The surface this binder covers is a patchwork of helix, strand and loop, where hydrophobic side chains and small glycines lie among acidic residues. It belongs to the ferrous iron transporter FeoA-like domain-containing protein, and the binder is a nanobody.

Here is the target: MKKGIKKLSSLATGKSAVIIEFEKDDLHIKLMEMGCVPGETVKIEKIAPLGDPISIMVAGYNLSLRKTEADHIWVEEI

And here is the starting nanobody: EVQLVESGGRLVRTGGSLRLSCAASGFTLPPKIYGWFRQAPGKEREVVAAIIVRTGVAWHADSVKGRFTISRDNAKNTVYLQMNSLKPEDTAVYYCAALTVNPALNSNTMYWGQGTQVTVSS

Modelled complex:
């Protein structure tokens, strides 16, 4: 059975997870400069009605992600 | 005044080892994450490693995994990059970086050091 690794974009509002890895190298630098590094905890704060953008709490502040960015971030739900 | 001061960059031979240090001072908001970045001539800056201050969890880029190790001395506000099995491709200016968060303003700031040159000869 796979551990509960899933896309960040698939988490429901209010759920928390640990960032495991990114699918695309291009995302690494920008996301890391915003505090999204593997091992960090994220919490889904709000998902807009069309599923984009997704507001998360990470590193002590709120960050808005496009669904296309969140689709490429793998997390483990806690 | 916030300062990040890198040291330890120098010329080394392929296969050699080098330890970079970054002394952090002057922060009113304690950093949440420290990182090492590098930039080679004619290339875009890339992230090499990061460490989460609260948990001590470290991450390393695939290109350096198993060769480089980021660490932090809790007592000294100093971040290190241990670089082993160096290759000519590791030649770059290495920058220490620190991320702070201001929850009241819902903002983040990345601070950068001046950089230290690492050159790996054949």

Numbering is sequential along each chain, with no antibody scheme applied. All the structures and effects we discuss are computed predictions, and none is confirmed by experiment.

At the outset, all three of the nanobody's binding loops, CDR1, CDR2 and CDR3, meet the target, as does part of its framework. Each round makes a substitution in the parent sequence, meaning the best nanobody so far, and is judged against that parent.

## Round 1: position 59

We begin in CDR2 with W to I at position 59, which underperforms in silico. The tryptophan rests against the target's M32 and P38. With isoleucine, the nanobody cannot be placed reliably, so we have no new contacts to inspect. Isoleucine may fit this hydrophobic spot less well, but the cause is uncertain. We keep the tryptophan.

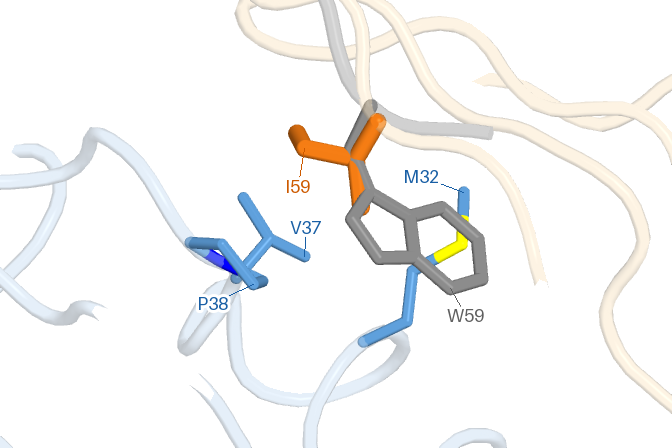
W to I at binder position 59, with the old side chain in gray, the new one in orange, and target residues M32, V37 and P38 in blue. In every panel, a dashed line is a polar contact in that particular model; the discussion ignores those that don't recur across predictions.

## Round 2: position 108

In CDR3, N to E at position 108 is predicted to be very harmful. The asparagine hydrogen bonds to the backbone of the target's E33 and leans on its Y61, while the variant has no dependable binding geometry. Glutamate cannot donate a hydrogen bond, and it would bring negative charge near that acidic E33, so repulsion is a plausible cause.

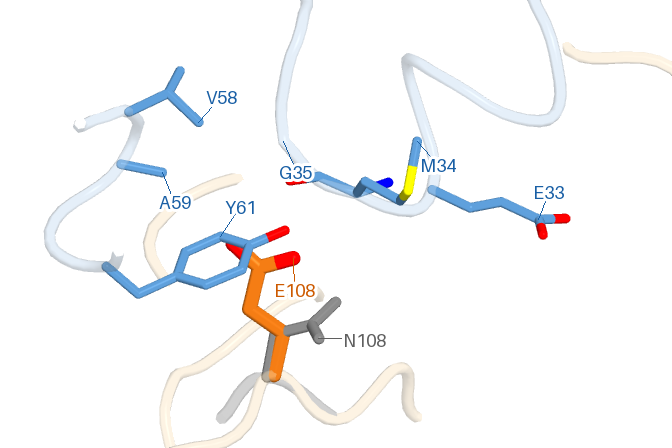
N to E at position 108, overlaid on the parent's pose, with target residues including E33 and Y61.

## Round 3: position 34

Y to F at position 34, in CDR1, leaves predicted affinity about where it is. Neither ring makes a consistent contact with the target, which suggests that the tyrosine's hydroxyl contributes little to the interface. A tie does not replace the parent sequence, so tyrosine stays.

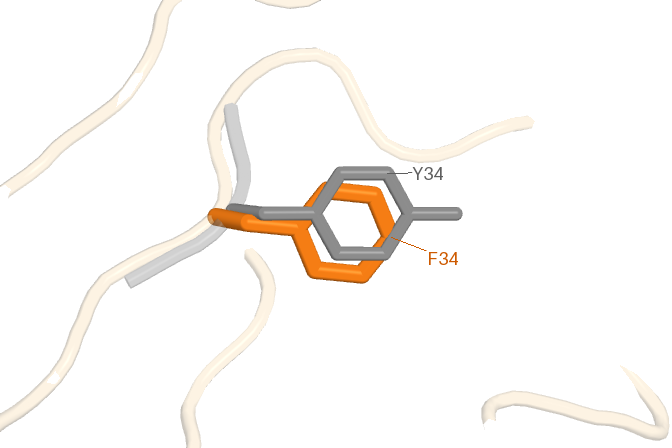
Y to F at position 34, with no target residue near enough to draw.

## Round 4: position 52

With I to H at position 52, the nanobody is expected to be a much weaker binder. This CDR2 isoleucine lies across the target's V37, G39 and E40, whereas the histidine variant yields no trustworthy complex. A glycine lets neighbors approach the backbone closely, and a flat, polar ring probably suits that snug contact less well than an aliphatic side chain does.

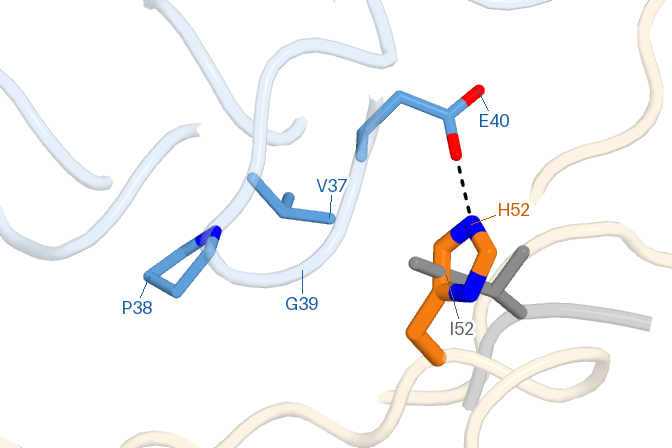
I to H at position 52, beside the target's V37, P38, G39 and E40.

## Round 5: position 59

Next comes W to V at position 59, which is predicted to be harmless, though no improvement. Valine keeps the contact with the target's P38 and trades its M32 for its L27, which the binder's framework residue V47 now also reaches. These contacts may compensate for the missing ring, but they don't explain why valine fares better than the very similar isoleucine. The parent sequence is unchanged.

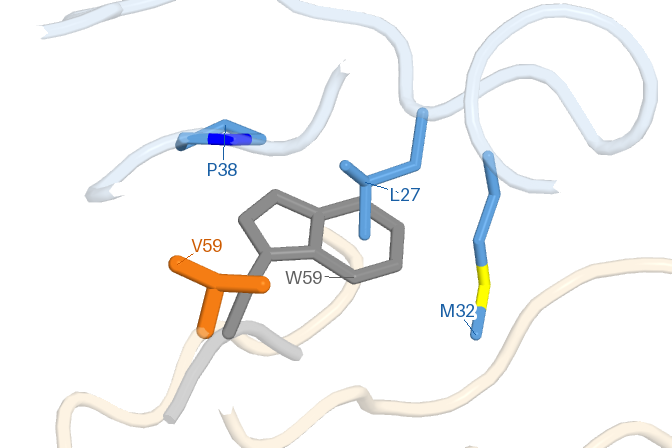
W to V at position 59, with the target's L27, M32 and P38.

## Round 6: position 52

Predicted affinity decreases sharply with I to D at position 52. Where isoleucine covers the target's V37, G39 and E40, aspartate leaves the binding mode unresolved. Burying a carboxylate is costly, especially beside a target glutamate. Since histidine also does badly, the simplest inference is that this site needs a nonpolar side chain.

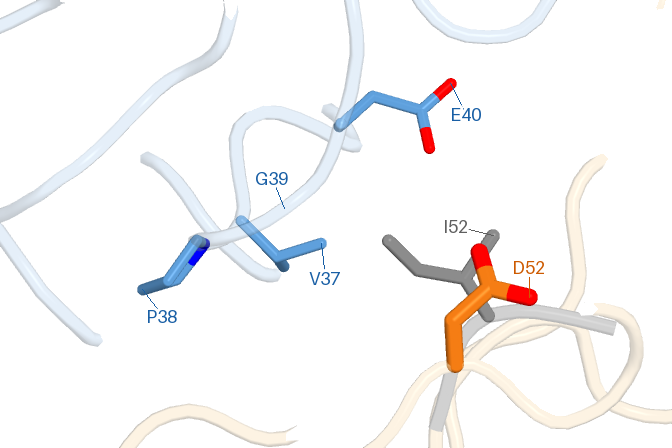
I to D at position 52, shown with target residues V37 through E40.

## Round 7: position 107

S to T at position 107, in CDR3, outperforms the parent sequence in silico. Neither serine nor threonine touches the target consistently, so contacts don't account for the gain. Perhaps the branched threonine steadies the loop between the binder's N106 and N108, which do engage the target. We carry T107 forward.

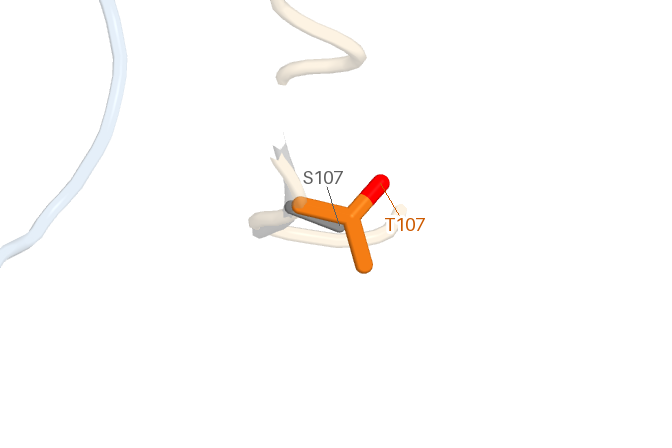
S to T at position 107, with no target residue within drawing range.

## Round 8: position 57

Back in CDR2, V to Y at position 57 is computed to be strongly unfavorable. Valine only grazes the target's P38 and G39, yet with tyrosine no convincing arrangement of the two proteins emerges. The larger ring may crowd the target or disturb its own loop. A light contact need not mean there is room to grow.

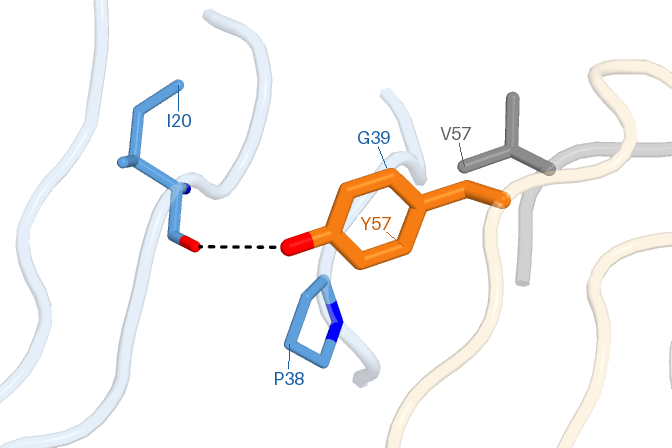
V to Y at position 57, near the target's I20, P38 and G39.

## Round 9: position 59

W to K at position 59 underperforms badly in silico. In the current parent sequence, the tryptophan sits against the target's L27, M32 and P38, all nonpolar, while the lysine variant's placement is uncertain. Valine shows that a large ring is dispensable, so the likelier problem is a charged group in hydrophobic surroundings.

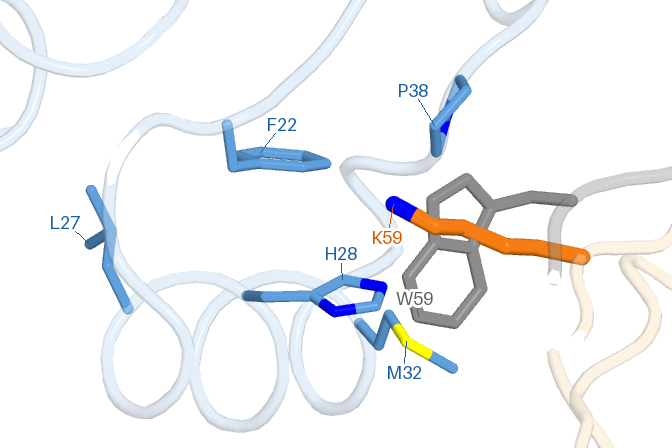
W to K at position 59, among the target's F22, L27, H28, M32 and P38.

## Round 10: position 33

For I to P at position 33, in CDR1, we expect a far weaker binder. The isoleucine nestles against the target's G35 and V37, and the proline variant gives no reliable picture of the complex. Proline has less reach, lacks a backbone NH and restricts backbone angles, so it may both spoil the contact and distort the loop.

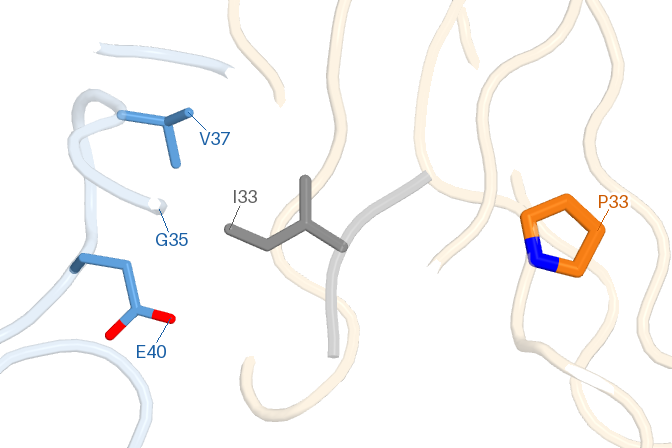
I to P at position 33, overlaid on the parent's pose, with the target's G35, V37 and E40.

## Round 11: position 54

R to D at position 54, a charge reversal in CDR2, is predicted to be helpful. Neither side chain holds a lasting contact with the target, although elsewhere the binder's framework residue W112 now meets the target's I29. The benefit may be indirect, and the contacts don't reveal how it arises. D54 joins T107 in the parent sequence.

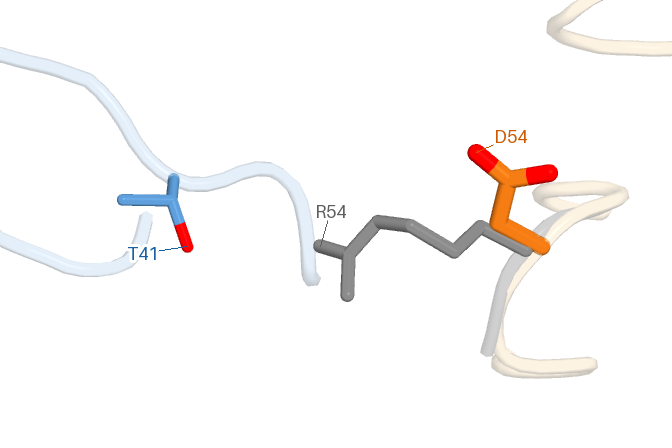
R to D at position 54, with the target's T41.

## Round 12: position 108

Predicted affinity increases with N to P at position 108. Proline gives up asparagine's hydrogen bond to the backbone of the target's E33 but stays against its Y61. Proline rings often pair well with aromatic rings, and this one may also stiffen CDR3 in a useful shape. With the hydrogen bond apparently dispensable, glutamate's trouble here looks more like a matter of charge or fit. We adopt P108.

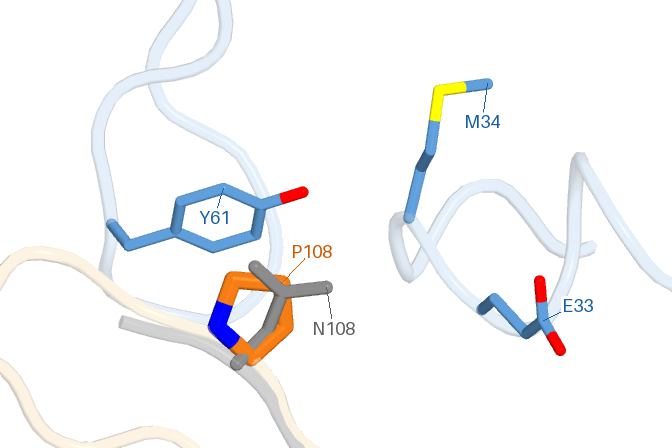
N to P at position 108, beside the target's E33, M34 and Y61.

## Round 13: position 99

L to N at position 99, in CDR3, is computed to be highly unfavorable. Leucine presses against the target's E33, while asparagine hydrogen bonds to the target backbone at M32 and E33.

The wider interface shifts too. The binder's V47 and W59 lose the target's L27, and the binder's I33 loses the target's E40. The binder's A50 and W59 pick up the target's M32 and H28, respectively, and the binder's E46 comes near the like-charged target residue D25. The new hydrogen bonding apparently cannot repay the disturbed packing and possible repulsion.

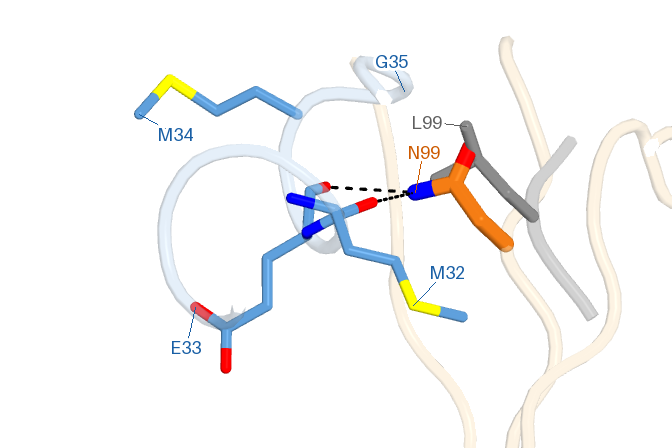
L to N at position 99, with the target's M32, E33, M34 and G35.

## Round 14: position 34

Y to V at position 34 performs about as well as the parent sequence in silico. Tyrosine now just brushes the target's M32, and valine does the same. Even the aromatic ring seems to matter little here, but removing it brings no gain, so we leave it in place.

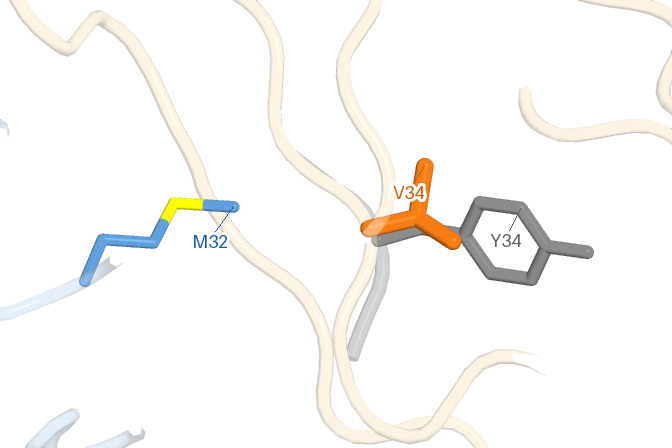
Y to V at position 34, near the target's M32.

## Round 15: position 34

Y to F at position 34 returns, now in the updated parent sequence, and is again computed to be neutral. Both rings make only glancing contact with the target's M32. Together with valine, this suggests a position that tolerates hydrophobic side chains of different sizes. Tyrosine remains.

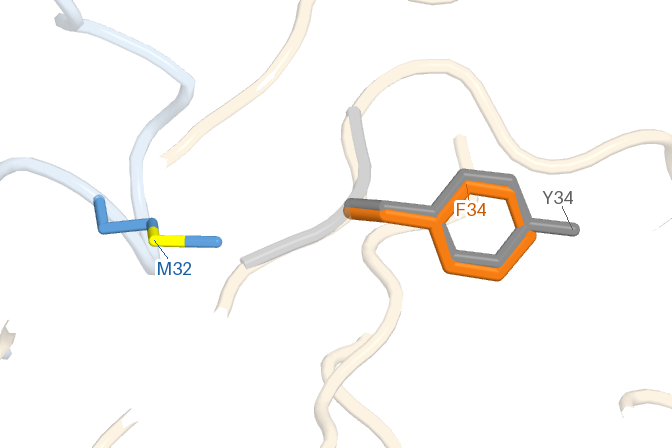
Y to F at position 34, alongside the target's M32.

## Round 16: position 99

L to K at position 99 is predicted to be severely harmful. Leucine lies against the target's E33, so you might imagine lysine forming a salt bridge there, but the variant has no well-defined position on the target. As with asparagine, a polar group seems a poor replacement for leucine's nonpolar packing, even next to an acid.

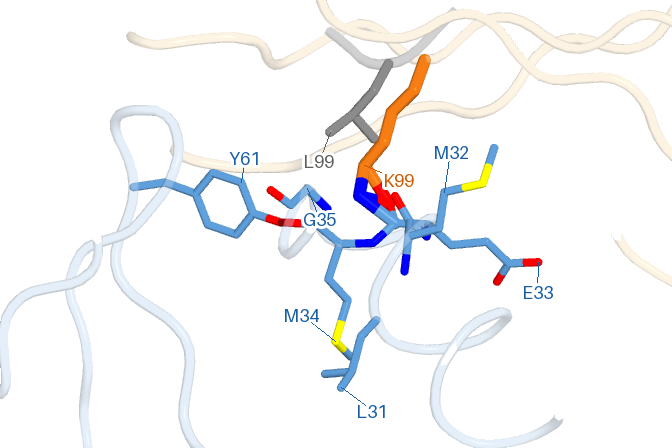
L to K at position 99, with target residues including M32, E33 and Y61.

## Round 17: position 104

Further along CDR3, A to E at position 104 makes essentially no difference to predicted affinity. Neither residue has a persistent partner on the target. The new charge probably stays in solvent, which would explain why glutamate is tolerated here and costly at position 108. The substitution is not retained.

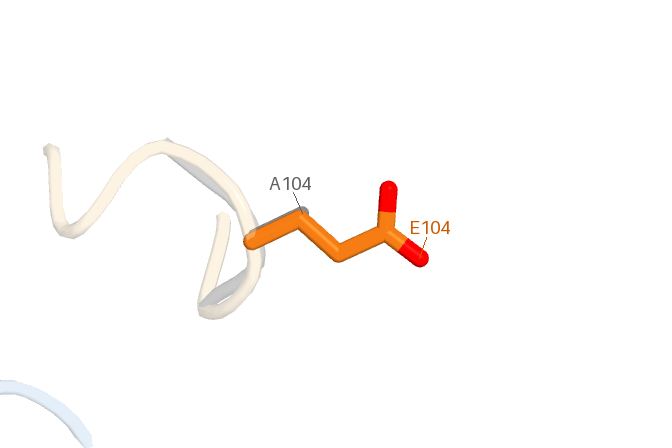
A to E at position 104, with no target residue close enough to show.

## Round 18: position 110

M to L at position 110, also in CDR3, is predicted to be harmless, without being helpful. Leucine takes over methionine's contacts with the target's M32 and E33, and the binder's K32 gains a contact with the target's A59. These similarly sized hydrophobic side chains appear to do the same job, and methionine stays.

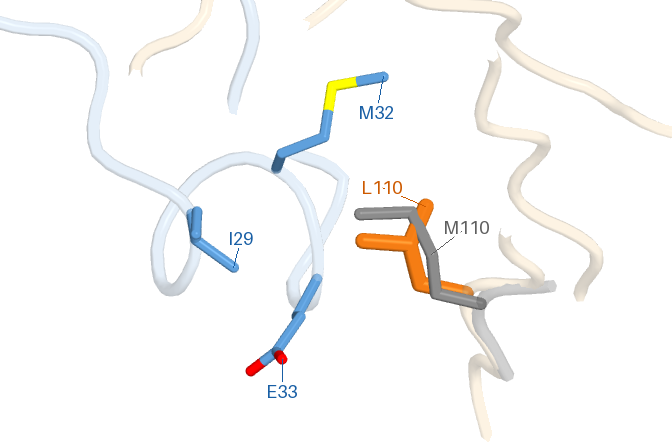
M to L at position 110, with the target's I29, M32 and E33.

## Round 19: position 32

With K to R at position 32, in CDR1, we expect a binder of about equal strength. Lysine only skims the target's A59, whereas arginine settles against it and hydrogen bonds to its backbone. That bond may simply replace one with water, leaving little net gain. We keep the lysine.

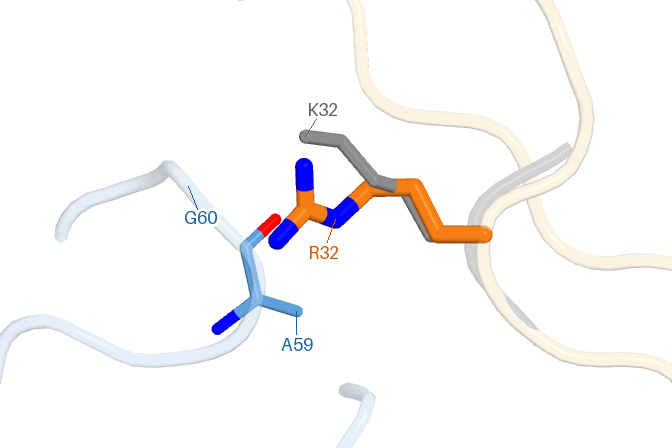
K to R at position 32, beside the target's A59 and G60.

## The resulting design and what the target wants

The best design overall carries S to T at position 107, R to D at position 54 and N to P at position 108. It far outperforms the starting nanobody in silico, and its interface is predicted with confidence.

Here is its sequence: EVQLVESGGRLVRTGGSLRLSCAASGFTLPPKIYGWFRQAPGKEREVVAAIIVDTGVAWHADSVKGRFTISRDNAKNTVYLQMNSLKPEDTAVYYCAALTVNPALNTPTMYWGQGTQVTVSS

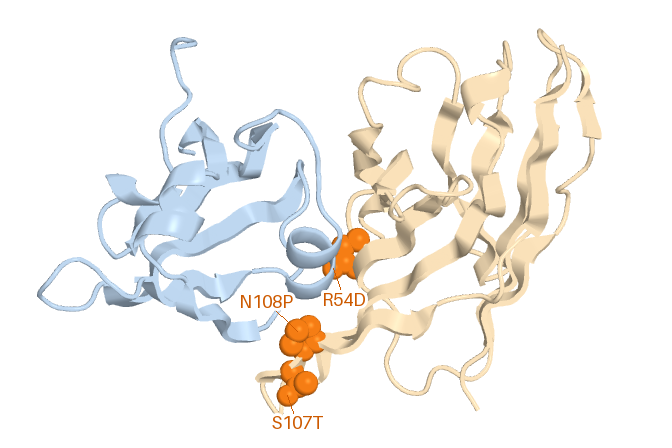
The whole final complex, with the target in pale blue, the binder in pale orange and the side chains that differ from the start as orange spheres.

For this target, the predictions favor close nonpolar packing, even beside its acidic residues. The binder's I33 and I52 cover the region around the target's V37 and E40. The binder's L99 and M110 lie against the target's helix at E33, with leucine serving equally well at position 110. The framework's F37, V47 and W112 extend the contact over the target's L27, I29 and M32. At binder position 59, facing the target's L27 and P38, tryptophan and valine both serve but isoleucine does less well, so hydrophobicity alone is not enough.

Around the target's Y61, the modelled interface rests on the binder's V101, N106 and P108, with that asparagine hydrogen bonding to the backbone of the target's N62. Proline is favored at binder position 108, as are threonine at 107 and aspartate at 54, although those last two make no consistent target contact.

In the binder, the predictions argue against polar or charged side chains at positions 52 and 99, lysine at 59, glutamate at 108, a bulky ring at 57 and proline at 33. They allow more freedom at positions 32, 34 and 104. Above all, they favor preserving a snug hydrophobic fit over adding hydrogen bonds.